Scientist: The target is an EfeO-type cupredoxin-like domain-containing protein from Sulfitobacter: MLSSYRKSAGALALALSVCAASAMAENRNVLIVDGAYFPALSHVQPGDQVVFTNNATGSHTITGEGDAWTSDAIPVNGSYTLDITAETPTTFSGQTLEEPAFEGAISFD

The starting binder is a nanobody: QVQLQESGGGTVQPGGSLKLSCSAAPEPGYSISEMGWFRQAPGQEREFVAGIIWDTGTTYYADSVKGRFTISRDNAMNAVYLQMNSVKAEDTAVYYCAAVEESIDPRISHNITYWGQGTQVTVSS

The two are predicted to dock like this:
Amino acid sequence: MLSSYRKSAGALALALSVCAASAMAENRNVLIVDGAYFPALSHVQPGDQVVFTNNATGSHTITGEGDAWTSDAIPVNGSYTLDITAETPTTFSGQTLEEPAFEGAISFD
Amino acid sequence: QVQLQESGGGTVQPGGSLKLSCSAAPEPGYSISEMGWFRQAPGQEREFVAGIIWDTGTTYYADSVKGRFTISRDNAMNAVYLQMNSVKAEDTAVYYCAAVEESIDPRISHNITYWGQGTQVTVSS
Repeated sequence: MLSSYRKSAGALALALSVCAASAMAENRNVLIVDGAYFPALSHVQPGDQVVFTNNATGSHTITGEGDAWTSDAIPVNGSYTLDITAETPTTFSGQTLEEPAFEGAISFD
Repeated sequence: QVQLQESGGGTVQPGGSLKLSCSAAPEPGYSISEMGWFRQAPGQEREFVAGIIWDTGTTYYADSVKGRFTISRDNAMNAVYLQMNSVKAEDTAVYYCAAVEESIDPRISHNITYWGQGTQVTVSS
């Protein structure tokens, strides 16, 4: 039976090749609800993705400060994925046809 | 990962008060970045009630509860509270605690929301 020892050596090599990096980039999840984002503040790094999921009762459009980006309309139960770069503004706001919008934020800290 | 324990639900008369509690037990290497309360009445979608940003203590509320409900925290206990005052029949729902978990290592992006099992609040005369 031993070949187990050789398979153990192979398993050890596989363990050494386990890509810890493969789990490093993790999407941030933000719920859009009526009147707020939850979480209201997301801590991110350039290269992250923020996934907005619309759990509000109507279609929602998000705009980054200075019109740097927009989700366009996110239907109820839909989602939008924002790719974070070093240039992504730290604030964003969602709006309906009616003002005022409500705000959320990201932080690079 | 995060374990959430809710308590404090029950029956209360209109105009009365009730305080809900929720504690979080994050795994080693993780911490809580926000906590909040949501609620769901029968036949309706889950609705946001209140949130608190853990580091700053900044609170925010759904319009339907502003001025009546107060969210607060106990940093040492990793606990969040919802003080419900001037309750109305419309406040009847299952209340869910939510916690956002982050890695203590800032190089690791981790932002997962965990939900409690819910606690029933019933406003009836």

Where does it sit?

Colleague: On the target's strands spanning Asn27 to His43 and the adjoining loops, numbering each chain sequentially. The binder's framework residues Phe38, Phe48 and Trp115 cover target Leu31, Val33, Ala36 and Phe38, with the CDR loops around them. All structures and binding effects here are computed, not measured. Each mutant is compared with the template, the best design so far.

Scientist: What does Val100→Leu do in the binder's CDR3? The valine rests against target Phe38 and Pro39.

Colleague: The mutant ranks worse. The pose shifts and leucine keeps only the Pro39 contact, so the longer side chain probably fits this spot poorly.

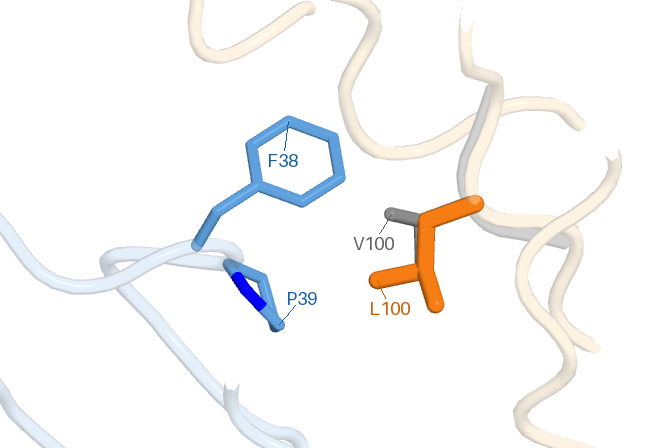
Val100→Leu beside target Phe38 and Pro39, with the old side chain gray, the new one orange and target residues blue. Throughout, dashed lines are the polar contacts of just the one model drawn; only those that persist from model to model count as bonds in the text.

Scientist: And Pro106→Phe, Ser109→Phe and Asn111→Ser, all in CDR3? The proline's backbone hydrogen-bonds to target Gln45, the serine bonds to Asp48, and the asparagine touches Arg28.

Colleague: The score is essentially unchanged, so the template stays. Phe106 lies against target Gln45, Phe109 against Glu26, Asn27, Arg28 and Asp48, and Ser111 against Arg28. Added packing may just offset the lost hydrogen bonds.

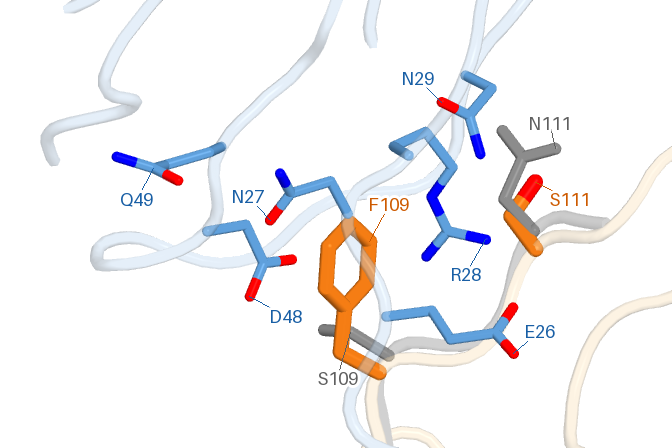
Ser109→Phe and Asn111→Ser near target Glu26, Asn27, Arg28 and Asp48.

Scientist: Take Tyr60→Asp, Ser109→Asp and Thr113→Val. CDR2's Tyr60 covers target Ala36 and Ala40 and bonds to the backbone of Tyr37 and Ala40. Ser109 bonds to Asp48, and CDR3's Thr113 grazes target Phe38.

Colleague: The calculation strongly disfavors them and finds no reliable pose. Losing the ring could hurt, as could placing a carboxylate near target Asp48, but the effects can't be separated.

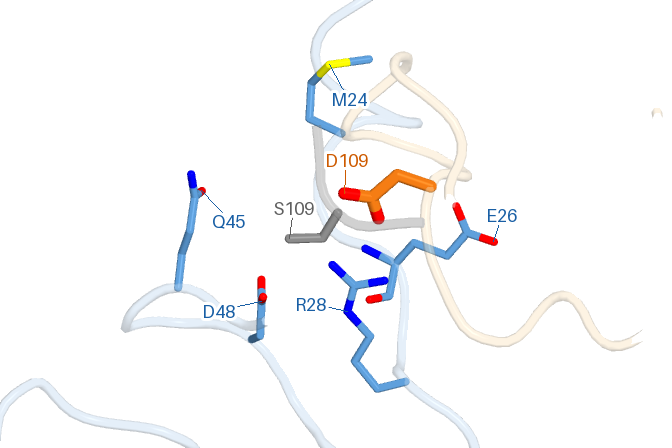
Ser109→Asp, overlaid on the template's pose near target Arg28, Gln45 and Asp48.

Scientist: What about Arg107→Thr with Ser109→Phe? This CDR3 arginine has no lasting target contact, while the serine has its bond to Asp48.

Colleague: That scores below the template. Thr107 makes no lasting contact either, Phe109 reaches only target Glu26, and the binder's Pro106 loses its bond to Gln45. Here the ring seems to return too little for the bonds lost.

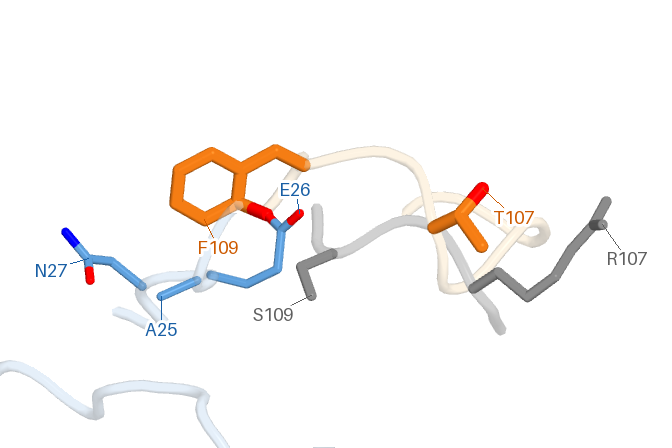
Ser109→Phe and Arg107→Thr near target Ala25, Glu26 and Asn27.

Scientist: Now Glu34→Leu, Tyr60→Trp and Asn111→Met. CDR1's Glu34 lies against target Pro39 and Ala40 and bonds to the backbone of Ala40 and Leu41. Tyr60 also bonds to target backbone, and Asn111 touches Arg28.

Colleague: A far weaker binder is expected, with no trustworthy pose. Leucine has no side-chain hydrogen bonds to offer and tryptophan lacks the hydroxyl, so two polar anchors may fail together.

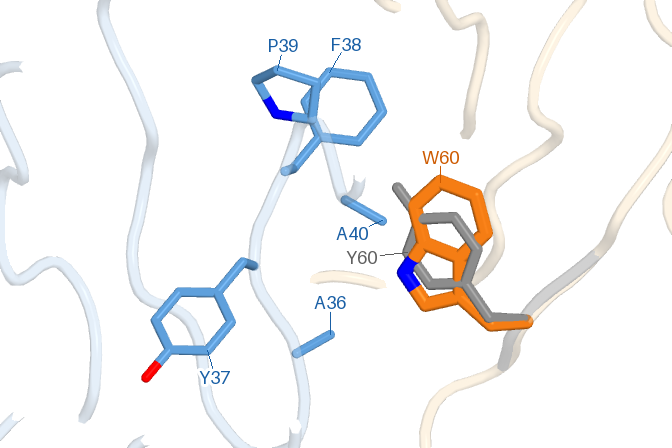
Tyr60→Trp, overlaid on the template's pose near target Ala36, Tyr37 and Ala40.

Scientist: How about Glu34→Arg, Val100→Pro and Glu102→Tyr? Glu34 holds the target's backbone, Val100 meets its Phe38 and Pro39, and CDR3's Glu102 touches and bonds to His43.

Colleague: They rank far worse, and the placement is uncertain. Arginine turns a hydrogen-bond acceptor into a donor, and proline could distort CDR3, though no single swap can be blamed.

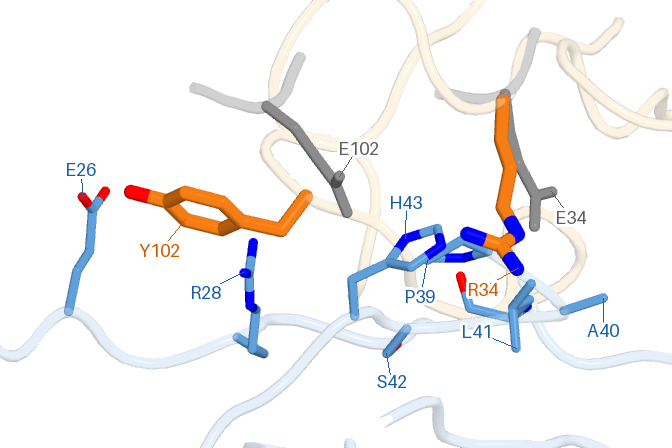
Glu34→Arg and Glu102→Tyr, overlaid on the template's pose near target Ala40, Leu41 and His43.

Scientist: And Met35→Leu with Gly36→Val in CDR1? Both original residues only brush target Phe38.

Colleague: The pair is predicted to destabilize the complex. Leu35 has no lasting contact. Val36 presses on target Phe38, as do the binder's Glu34 and Thr113, but the pose shifts and bonds to target Leu41, Tyr37 and Gln45 disappear. The added bulk may push the binder out of position.

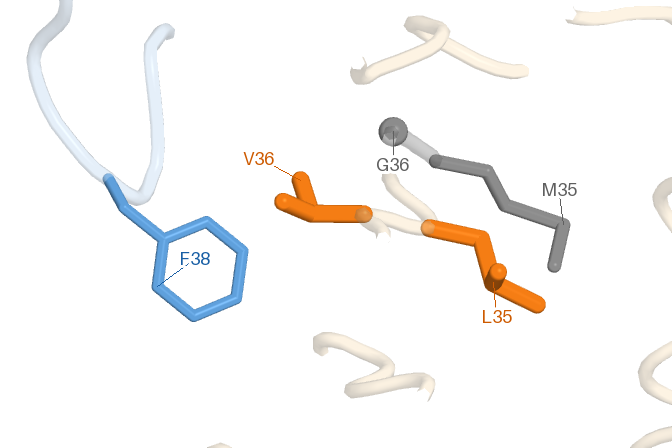
Gly36→Val and Met35→Leu beside target Phe38.

Scientist: What of Ile53→Phe and Ser109→Glu? CDR2's Ile53 sits against target Ala40 and Leu41, and Ser109 bonds to Asp48.

Colleague: The mutant is disfavored. Phe53 keeps the same partners, Glu109 forms a salt bridge with target Arg28, and Asn111 bonds to target Ser42. However, Glu34 and Tyr60 lose their bonds to the backbone of target Leu41 and Tyr37, which perhaps outweighs those gains.

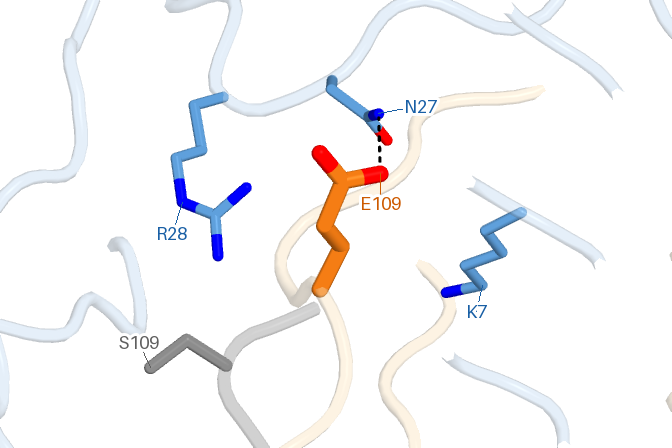
Ser109→Glu near target Asn27 and Arg28.

Scientist: Consider Gly36→Tyr with Asn111→Ser. The glycine skims target Phe38, and the asparagine touches Arg28.

Colleague: That scores far below the template, without a dependable pose. Ser111 appeared earlier in a neutral combination, so suspicion falls on the tyrosine, which probably has no room.

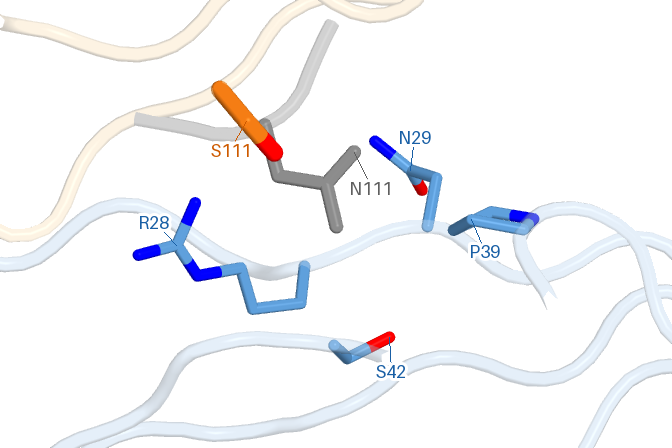
Asn111→Ser, overlaid on the template's pose near target Arg28, Asn29 and Pro39.

Scientist: What does His110→Gly do alone? This CDR3 histidine hardly reaches target Arg28.

Colleague: It ranks better and becomes the template. Glycine only brushes target Glu26, Asn27 and Arg28, and Pro106 loses its bond to Gln45, but neighboring Asn111 now bonds to both the backbone and side chain of target Asn29. A more flexible loop likely lets the asparagine settle against that strand.

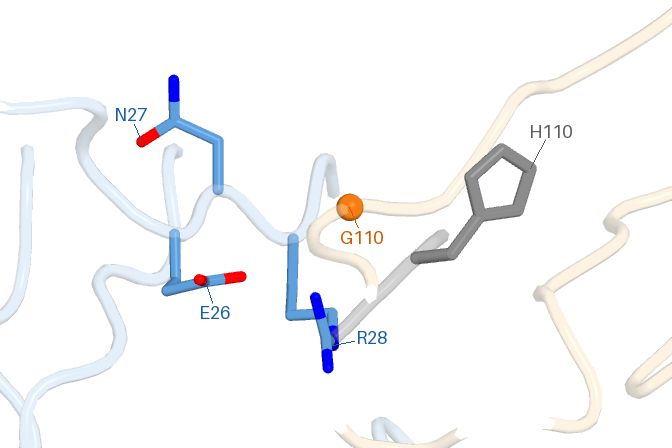
His110→Gly near target Glu26, Asn27 and Arg28.

Scientist: From there, what about Ser33→His, Tyr60→Ile and Ser109→Met? CDR1's Ser33 has no lasting contact, Tyr60 has its packing and backbone bonds around target Ala40, and Ser109 now grazes Glu26 and Arg28.

Colleague: A weaker binder is expected. His33 bonds to target Leu41's backbone and touches His43, and Met109 meets Asn27 and Asp48. But the pose shifts, Glu34 loses its own bond to Leu41, and Ile60 scarcely reaches the two alanines. The new contacts apparently don't replace the tyrosine's.

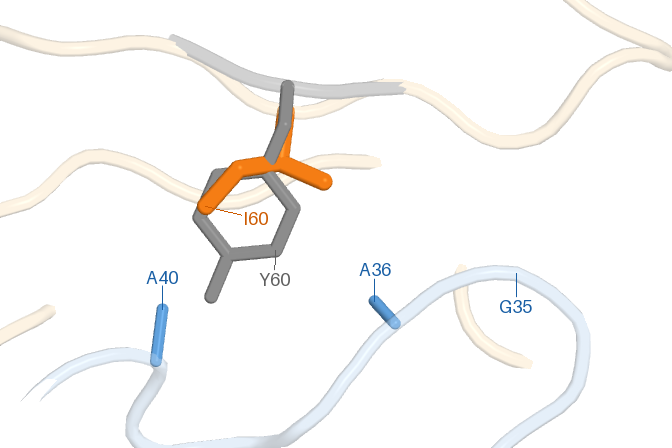
Tyr60→Ile near target Gly35, Ala36 and Ala40.

Scientist: And Tyr60→Asn, Ser109→Met and Gly110→Phe? The tyrosine holds the target's Ala36, Tyr37 and Ala40, while the other two lightly touch the stretch around Arg28.

Colleague: These are predicted to destabilize the complex greatly. Asn60 makes no lasting contact, Met109 meets target Gln45 and Asp48, and Phe110 still only brushes the surface. Glu34 loses its bond to target Leu41, and Asn111 one to Asn29, suggesting both regions are disturbed.

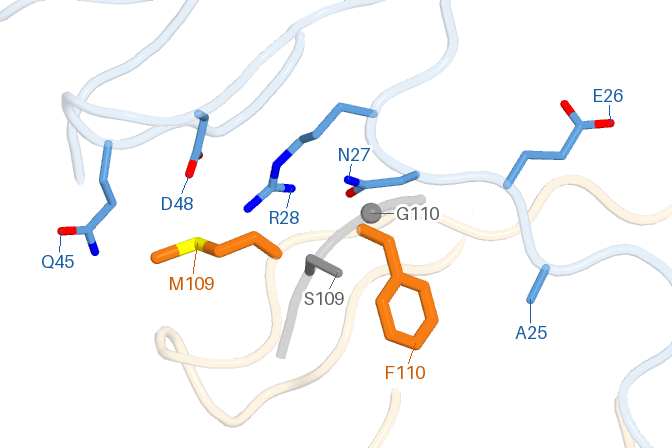
Ser109→Met and Gly110→Phe near target Arg28, Gln45 and Asp48.

Scientist: What about Tyr60→Gly by itself, removing the side chain that contacts those same three target residues?

Colleague: It ranks far worse. Glycine makes no lasting contact, the pose shifts, and the binder's Asp63 approaches the like-charged target Glu99. Glu34 and Ile53 lose their hold on target Leu41, and Asn111 its bond to Asn29's backbone. The tyrosine appears to position the whole binder.

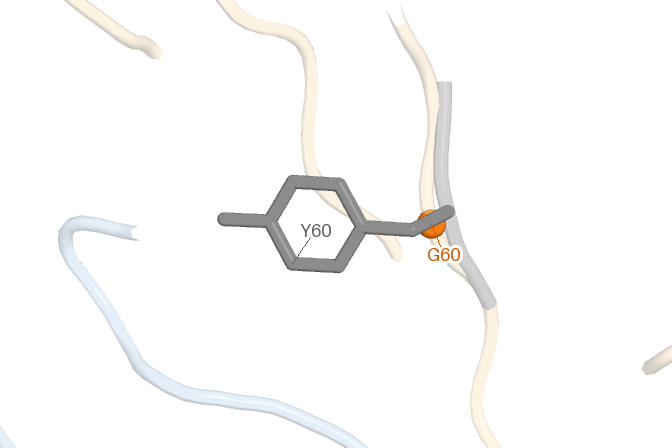
Tyr60→Gly, with no target residue near enough to draw.

Scientist: Then Glu34→Gln with Gly110→Asp? The glutamate bonds to the backbone of target Ala40 and Leu41, and the glycine skims Glu26 through Arg28.

Colleague: The calculation strongly disfavors this, and the binder sits differently. Gln34 bonds to the backbone of target Tyr37 and Ala40, while Asp110 grazes Asn27 and His43. Glutamine's amide may seek different partners, or aspartate may restrict the loop.

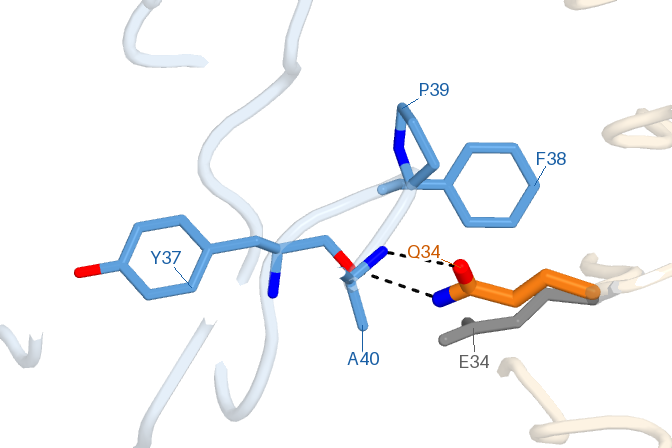
Glu34→Gln near target Tyr37, Phe38, Pro39 and Ala40.

Scientist: How does Asn111→Asp fare? The asparagine pairs backbones with target Asn27, lies against Arg28 and Asn29, and bonds to Asn29's backbone and side chain.

Colleague: It scores far below the template. Aspartate leaves that network for target His43's backbone, although Pro106 and Ser109 gain bonds to target Gln45 and Arg28. The shape is nearly identical, so the lost amide donor or the added charge is the likely cause.

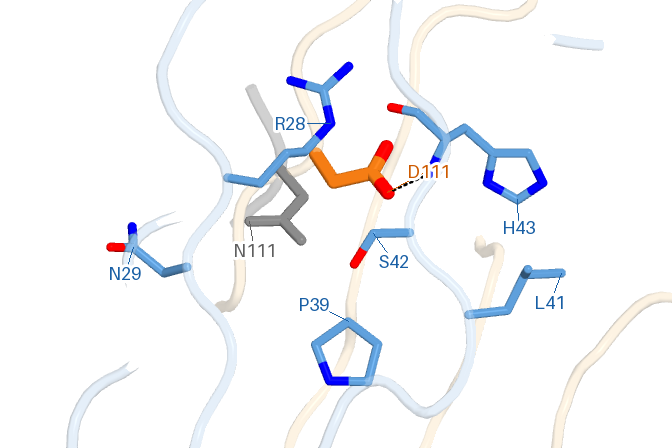
Asn111→Asp near target Arg28, Asn29 and His43.

Scientist: And Glu102→Pro? In this template the glutamate only brushes target Arg28 and His43.

Colleague: A much weaker binder is predicted. Proline still grazes His43, while Asn111 picks up target Pro39 and loses a bond to Asn29. Direct contacts explain little, but proline's rigid backbone may reshape CDR3.

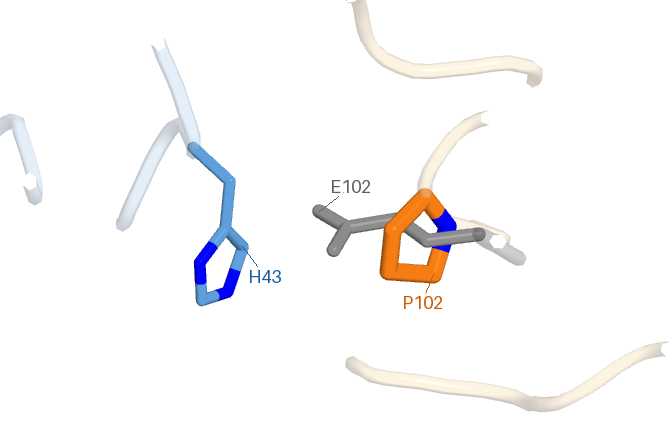
Glu102→Pro beside target His43.

Scientist: What about Gly36→Ile with Asn111→Asp? The glycine skims target Phe38, and the asparagine bonds to Asn27 and Asn29.

Colleague: The mutant ranks far worse and has no convincing pose. Asp111 is already costly alone, and isoleucine may add crowding.

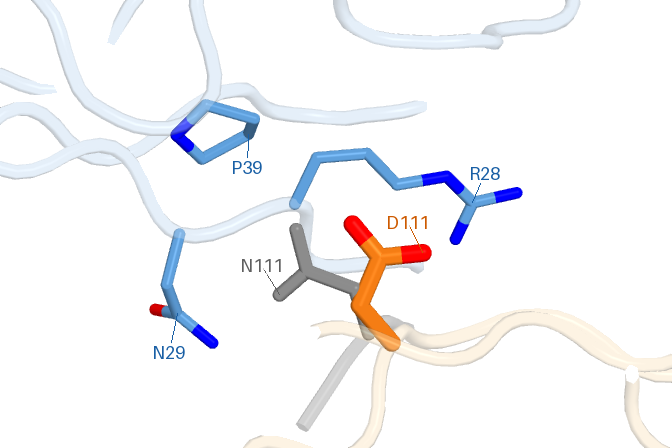
Asn111→Asp, overlaid on the template's pose near target Arg28, Asn29 and Pro39.

Scientist: Take Ser31→Arg and Thr113→Ile. CDR1's Ser31 has no lasting contact, and Thr113 hardly touches target Phe38.

Colleague: They are predicted to stabilize the complex, and both join the template. Arg31 brushes target His43, and Ile113 rests on target Leu31. Extending the hydrophobic patch plausibly helps, though neither swap is tested alone.

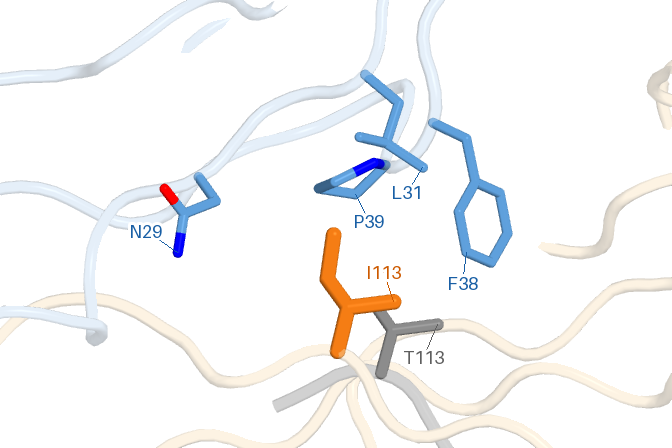
Thr113→Ile near target Leu31, Phe38 and Pro39.

Scientist: What about Trp54→Leu in CDR2, with Ile104→Leu and Ser109→Gly in CDR3? The first two have no lasting contact, while Ser109 now bonds to target Arg28 and Asp48.

Colleague: The calculation favors them, and all three are kept. Neither leucine makes a lasting contact and Gly109 only grazes target Arg28, but the binder's Arg31 now bonds to target His43. That bond or a freer loop may help, though the contacts don't show which swap matters.

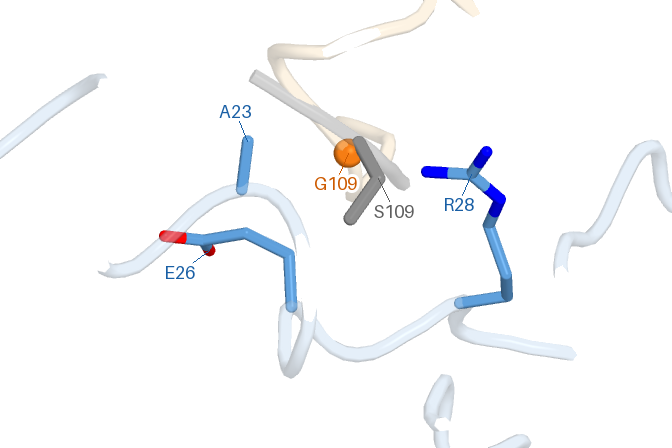
Ser109→Gly near target Ala23, Glu26 and Arg28.

Scientist: Which design is best overall?

Colleague: This last template, which ranks far better than the start and has a confidently predicted interface. It carries Ser31→Arg, Trp54→Leu, Ile104→Leu, Ser109→Gly, His110→Gly and Thr113→Ile.

Its sequence is: QVQLQESGGGTVQPGGSLKLSCSAAPEPGYRISEMGWFRQAPGQEREFVAGIILDTGTTYYADSVKGRFTISRDNAMNAVYLQMNSVKAEDTAVYYCAAVEESLDPRIGGNIIYWGQGTQVTVSS

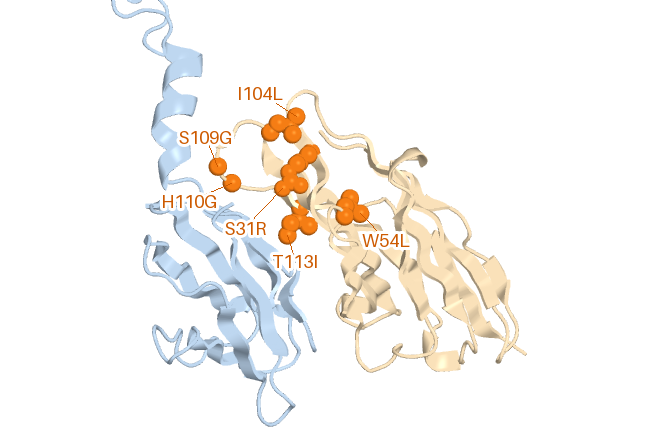
The final complex, with the target pale blue, the binder pale orange and the changed side chains as orange spheres.

Scientist: So what does this target want from a binder?

Colleague: The predictions favor a snug hydrophobic center held by precise hydrogen bonds. The binder's Phe38, Phe48, Ala98, Val100, Ile113 and Trp115 cover the target's patch from Leu31 to Pro39. Tyr60 supplies a ring and a hydroxyl at target Ala40, Glu34 a carboxylate for the backbone of Ala40 and Leu41, and Asn111 a neutral amide for Asn29. Glycine is favored at binder position 110, and in combination so are glycine at 109 and an arginine at 31 that reaches target His43.

The predictions disfavor removing Tyr60, leucine at 100, proline at 102 and aspartate at 111. Every mutant that replaces Glu34 or enlarges Gly36 also ranks worse, though always alongside other swaps. Above all, they argue against gaining contacts at the cost of the bonds to the target's backbone.